Side-chain replacements in a nanobody directed at thioredoxin

The target is a gammaproteobacterial thioredoxin: MGIDGERYISGDNMKSLLKFEADWCGPCQQLKPIVKQHISDHPDVVLDTVNVDDPQRADLVVEHGVRAIPTLVLLEDGEVKARHQSTLPAPQLDVFVSQ

The starting nanobody is: QVQLQESGGGLVQAGGSLRLSCAASGISIRGNVLAWYRQTPGKQRERIAIIFADDGTDYVDSVKGRFTISRDDAKNTMYLQMNSLIPEDTAVYYCNLRALLIYLAEFFWGRGTQVTVSS

This is the structural model for those sequences.
């Protein structure tokens, strides 16, 4: 820990996780605590939760071709790295995000 | 094969009424979530009405009180009763079925039906 107060230079990629969901969706509700715990453990990952019924986010739903929920999209530096449809258990989420 | 077919669209004068139907085949609507969307040129589809498996409903403000979504599970058909139509209601109307499966909810769409409201 010889580096204090200074930000690390280049090499840190911005990871984002888009989570497409809806309130009526049972599998989405099952996934919520799993994702919440993962984000708590990995503060470097930015979560953006997108309600597919929110008219102000409809362009994202179309952009990512969402045809089922929950859908996770992993972004690194703004580029899609991976996609996953369905709820999933915590170990599989850890693998998905580690890509 | 899951198919959704809308009908009942057309040309109507402002103040008039239309009833849209969405007949499903290849899947039962019972136990699933259904919605009506509409789209005008150059805009994204907007969900205007939704009906849940327990028959609860919700509407966007622009149609509340004028439009009524309903379902008849025995006929495997969803409806949209559209009253007091205004030119701003002109759009392609799509039915949407959200099939509630164990690990996800899968979306199915109809081909759309045109509604045109003239002054």
């Amino acid at each position: 820990m010889g580096i204090d107060g200074e930000r690390y230079i280049s090499g840190d990629n911005m990871k984002s996780l888009l989570k497409f969901e809806a309130d009526w969706c049972g599998p989405c509700q099952q996934l919520k605590p799993i994702v919440k715990q993962h984000i708590s453990d990995h503060p470097d990952v930015v979560l953006d939760t997108v309600n597919v019924d929110d008219p102000q986010r409809a362009d994202l739903v179309v952009e990512h071709g969402v045809r089922a929920i929950p859908t996770l999209v992993l972004l690194e530096d703004g580029e899609v790295k991976a996609r996953h449809q369905s709820t999933l258990p915590a170990p599989q989420l850890d693998v998905f995000v580690s890509q | 094969q899951v198919q959704l077919q809308e009908s009942g669209g057309g040309l109507v004068q402002a103040g008039g009424s239309l009833r849209l139907s969405c007949a499903a085949s290849g899947i039962s609507i019972r136990g699933n979530v259904l919605a009506w969307y509409r789209q005008t040129p150059g805009k994204q589809r907007e969900r205007i009405a939704i009906i849940f498996a327990d028959d609860g409903t919700d509407y966007v403000d622009s149609v509340k009180g004028r439009f009524t979504i309903s379902r008849d599970d025995a006929k495997n058909t969803m409806y949209l009763q559209m009253n007091s139509l205004i030119p701003e209601d002109t759009a392609v109307y799509y039915c949407n079925l959200r099939a509630l499966l164990i690990y996800l909810a899968e979306f199915f769409w109809g081909r759309g039906t045109q509604v045109t409201v003239s002054s």

The site consists mostly of target loops, including Trp24, Val52, Asp53, Val66 to Pro70, Ser86 and Thr87. Nanobody residues are numbered sequentially, without an antibody scheme. Side chains from all three of its CDR loops rest on target Trp24, CDR3 forms backbone hydrogen bonds with target Arg67, Ile69 and Thr87, and binder Arg47 and Arg98 form salt bridges with target Asp53. All structures and outcomes here are computed, and none has been checked by experiment. Each round alters the running best and is compared with it.

1. Isoleucine 102 to leucine and tyrosine 103 to proline, both in CDR3, make the modelled interface deteriorate sharply. No reliable pose remains. Ile102 only grazed target Pro27, but Tyr103 packed against target Thr87 and bonded to its backbone. Proline lacks an amide hydrogen and may disrupt that pairing, although neither replacement is tested alone.

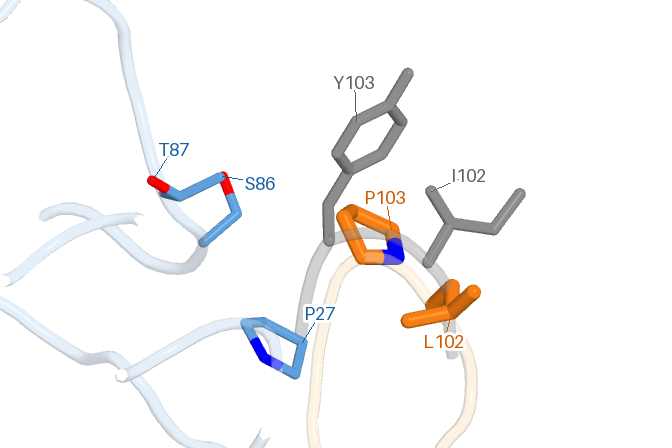
Tyrosine 103 to proline and isoleucine 102 to leucine near target Pro27 and Thr87, with old side chains gray, new ones orange and target residues blue. Only one of the repeated predictions is pictured each time, with dashes for its possible hydrogen bonds; the text follows the consensus of the predictions, so the two can differ.

2. With arginine 98 to glutamate and tyrosine 103 to isoleucine, the design is far inferior by the score. Its placement becomes uncertain. Arg98, in CDR3, lay against target Trp24 and paired with Asp53, so glutamate plausibly turns attraction into repulsion.

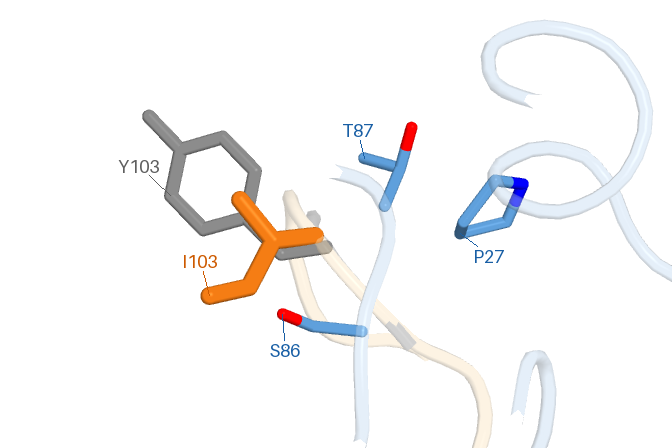
Tyrosine 103 to isoleucine beside target Pro27, Ser86 and Thr87.

3. Phenylalanine 52 to tyrosine, in CDR2, and alanine 105 to glutamate, in CDR3, bring a steep deterioration. The model finds no dependable pose. Both original residues packed on target Trp24, and Ala105 also bonded to the backbone of target Ile69. Either new polar group could be costly to bury there.

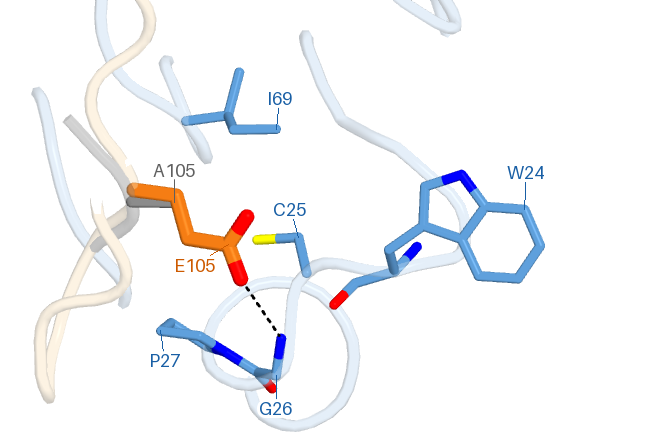
Alanine 105 to glutamate near target Trp24, Cys25 and Ile69.

4. After leucine 104 to valine and alanine 105 to tyrosine, the modelled interface is much poorer. Again no pose is trustworthy. Leu104 lay across target Ala68, Gln85 and Ser86; valine may fall short of them, while tyrosine may crowd Trp24. The starting design remains the running best.

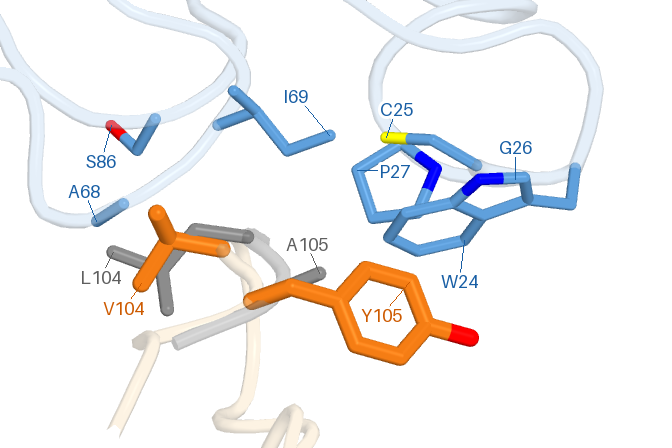
Alanine 105 to tyrosine and leucine 104 to valine among target Trp24, Ala68, Ile69 and Ser86.

5. Tyrosine 103 to glutamine improves the modelled interface and is carried forward. The backbone bond to target Thr87 survives, while packing against it drops out of this model. The ring is evidently dispensable, though the contacts do not explain the gain.

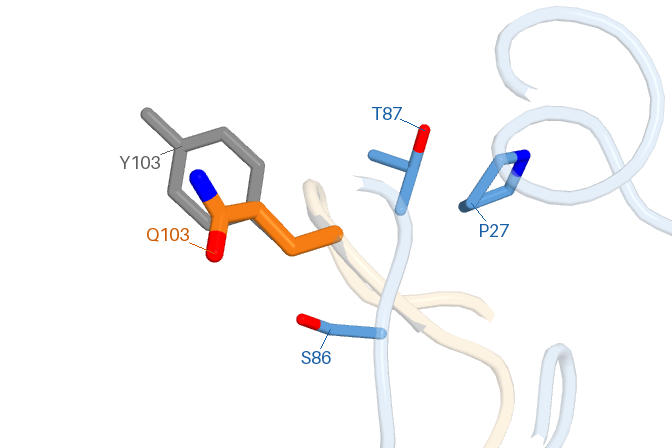
Tyrosine 103 to glutamine next to target Ser86 and Thr87.

6. Leucine 101 to aspartate, in CDR3, with alanine 105 to tyrosine is inferior by the score, and both are discarded. Leu101 brushed target Pro27, whereas aspartate makes no lasting contact. Tyr105 keeps the Ile69 bond and extends from Trp24 to target Cys25 and Pro27. Binder Leu100 and Phe107 both lose Trp24, with Leu100 shifting to Pro27, which suggests that the large ring displaces its neighbours.

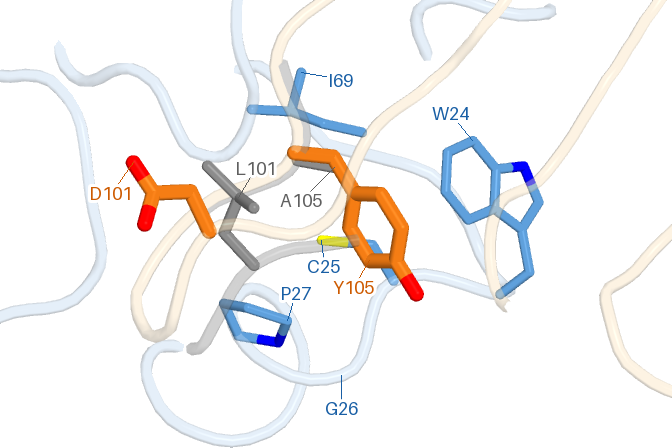
Alanine 105 to tyrosine and leucine 101 to aspartate near target Trp24, Cys25 and Pro27.

7. Isoleucine 50 to methionine, in CDR2, and leucine 101 to arginine give a superior design, the new running best. Ile50 only skimmed target Trp24 and Asp53; the longer, flexible methionine packs against Asp53, and framework Arg47 gains a hydrogen bond to that residue's backbone. Arg101, like leucine, scarcely reaches target Pro27. A closer fit around Asp53 may be responsible, but the credit cannot be divided.

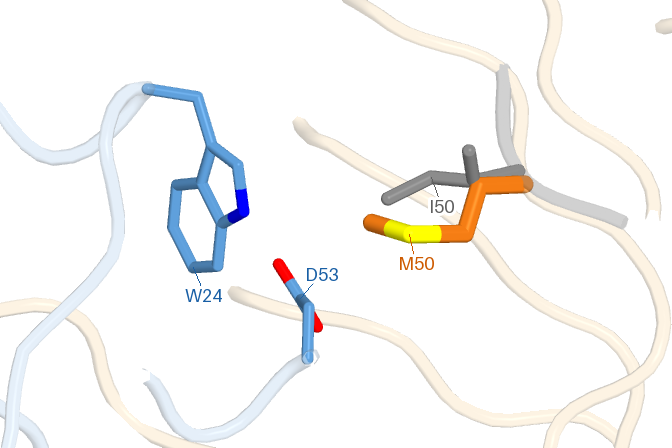
Isoleucine 50 to methionine beside target Trp24 and Asp53.

8. The modelled interface deteriorates severely with glutamine 103 to valine and leucine 104 to proline. No credible pose is found. Valine and proline both restrict the backbone, which might disturb the bond to target Thr87, and proline cannot match leucine's reach across Ala68, Gln85 and Ser86.

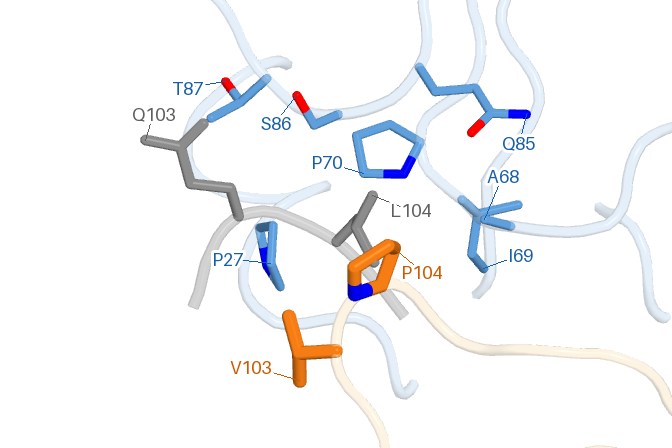
Leucine 104 to proline and glutamine 103 to valine facing target Ala68, Gln85, Ser86 and Thr87.

9. Alanine 105 to serine, on its own, is far inferior by the score. Serine retains both the Trp24 packing and the Ile69 bond. Elsewhere, binder Val33 loses Trp24, framework Gln44 trades target Asp59 for Pro55, and Phe107 adds target Val66 and Ala68. These shifts hardly explain so large a decline; a hydroxyl may be poorly accommodated in this nonpolar spot.

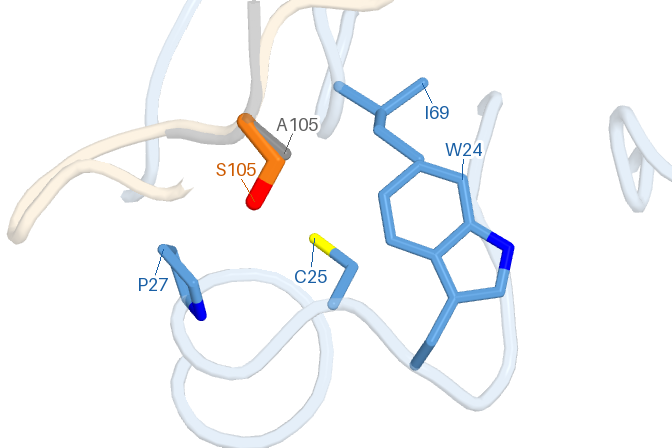
Alanine 105 to serine near target Trp24, Cys25 and Ile69.

10. Valine 33 to proline, in CDR1, together with isoleucine 102 to lysine improves the modelled interface, and both are retained. Proline packs on target Trp24 as valine did, and lysine stays as marginal to target Pro27 and Gln30 as isoleucine was. Binder Gln44 even loses a hydrogen bond to target Asp59. The contacts offer no explanation, though proline could stiffen CDR1 and lysine suits an exposed position.

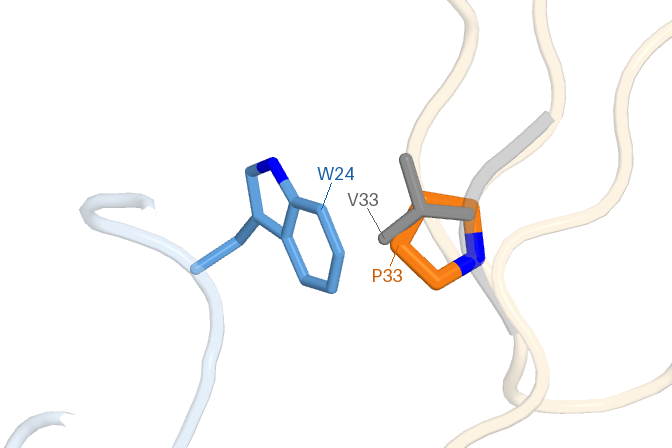
Valine 33 to proline against target Trp24.

11. Arginine 98 to tyrosine with glutamine 103 to histidine causes a large deterioration. Tyr98 still lies on target Trp24 but cannot form the Asp53 salt bridge. His103 keeps the backbone bond to Thr87 without the packing that Gln103 shows in the running best. Binder Pro33 and Phe107 also leave Trp24, and Arg47 loses its bond to the Asp53 backbone.

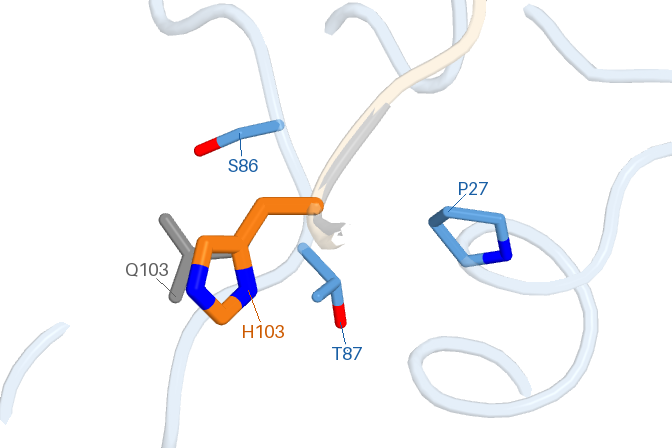
Glutamine 103 to histidine near target Pro27, Ser86 and Thr87.

12. Arginine 98 to glutamate with glutamine 103 to phenylalanine is greatly inferior by the score. Phe103 preserves both kinds of contact with target Thr87, while Glu98 keeps Trp24 but forfeits the Asp53 salt bridge. The Pro33 packing and Arg47 backbone bond disappear again. Rounds 2, 11 and 12 thus suggest that the positive charge matters, although each also alters position 103.

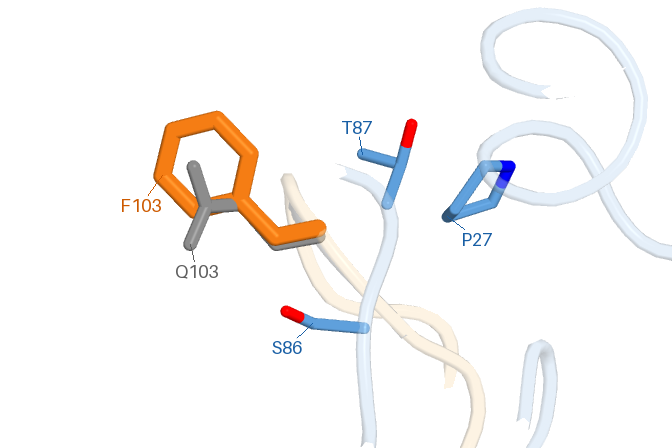
Glutamine 103 to phenylalanine alongside target Ser86 and Thr87.

13. Phenylalanine 107 to glutamate, in CDR3, makes the modelled interface deteriorate heavily. The ring packed against target Trp24, Val52, Arg67 and Ile69. Glutamate loses all of this, keeps only the backbone bond to Arg67, and forms no salt bridge with it. Binder Pro33, Gln44 and Arg47 also lose contacts, so the ring appears to anchor the wider interface.

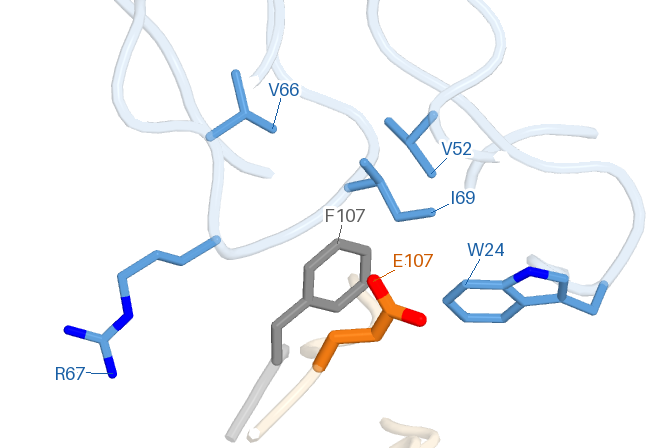
Phenylalanine 107 to glutamate among target Trp24, Val52, Arg67 and Ile69.

14. Glutamine 103 to lysine and alanine 105 to valine yield an inferior design. Lysine preserves the contacts with target Thr87, and valine adds packing on target Cys25 and Ile69. However, binder Phe107 loses Trp24, and Arg47 its bond to the Asp53 backbone.

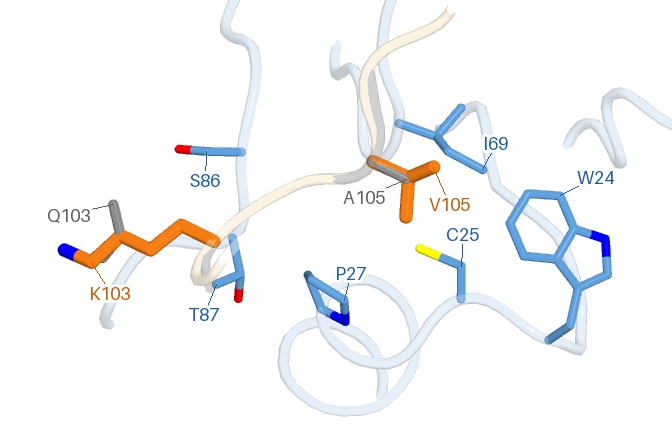
Alanine 105 to valine and glutamine 103 to lysine near target Trp24, Cys25, Ile69 and Thr87.

15. With alanine 105 to valine alone, the modelled interface also deteriorates. Valine keeps alanine's contacts and adds target Cys25, and Gln44 regains its Asp59 bond, but binder Leu100 and Phe107 lose Trp24 and Arg47 loses its backbone bond. As with tyrosine, extra bulk seems to push neighbours off the tryptophan. Valine may therefore suffice to explain round 14.

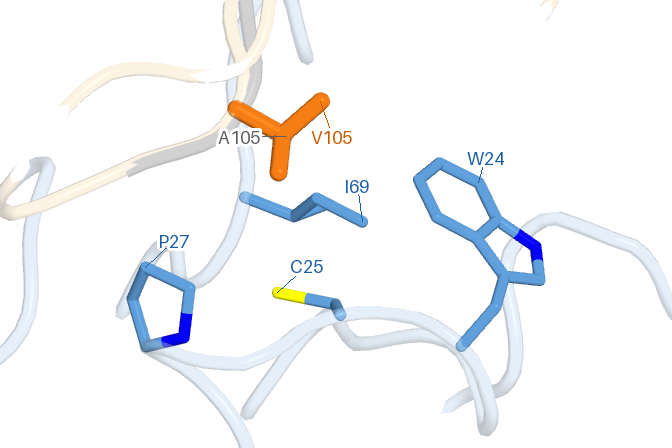
Alanine 105 to valine beside target Trp24, Cys25 and Pro27.

16. Proline 33 to glycine with arginine 101 to serine is inferior by the score. Glycine, lacking a side chain, gives up target Trp24, while serine stays peripheral to Pro27. At target Asp53, binder Tyr37 gains a hydrogen bond, but the Arg98 salt bridge and Arg47 backbone bond are lost. A looser CDR1 may let the nanobody shift.

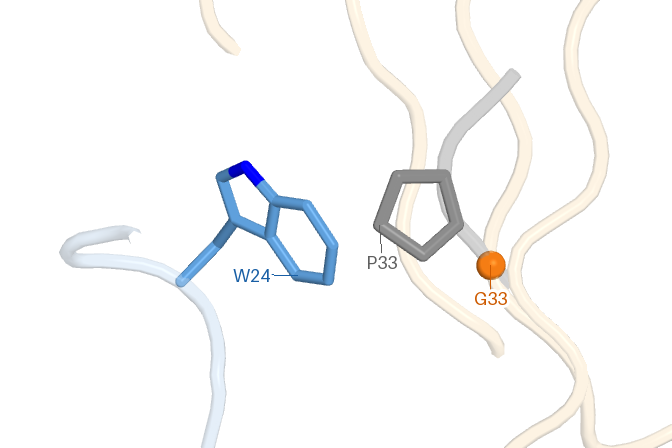
Proline 33 to glycine next to target Trp24.

The best design overall is that of round 10, which carries Pro33, Met50, Arg101, Lys102 and Gln103. Its interface is confidently modelled, with Met50 now against target Trp24, and is far superior to the start by the score.

Its sequence is: QVQLQESGGGLVQAGGSLRLSCAASGISIRGNPLAWYRQTPGKQRERIAMIFADDGTDYVDSVKGRFTISRDDAKNTMYLQMNSLIPEDTAVYYCNLRALRKQLAEFFWGRGTQVTVSS

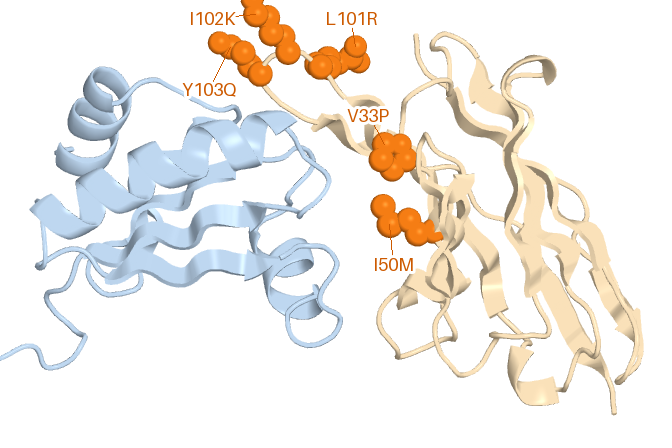
The final complex, with the target pale blue, the binder pale orange and side chains that differ from the start as orange spheres.

For this target, the predictions favor close, largely nonpolar packing around Trp24, supplied by binder Pro33, Met50, Phe52 and Leu100, with an aromatic ring at 107 and a small methyl group at 105. They favor arginines at 47 and 98 facing target Asp53, leucine at 104 across target Ala68, Gln85 and Ser86, and CDR3 backbone bonds from 103, 105 and 107 to target Thr87, Ile69 and Arg67. Glutamine suits 103, and the peripheral positions 101 and 102 accept long, basic side chains. The clearest things to avoid are added bulk or polarity at 105 and glutamate at 107. Paired replacements also argue, less firmly, against losing the charge at 98, glycine at 33, and proline at 103 or 104.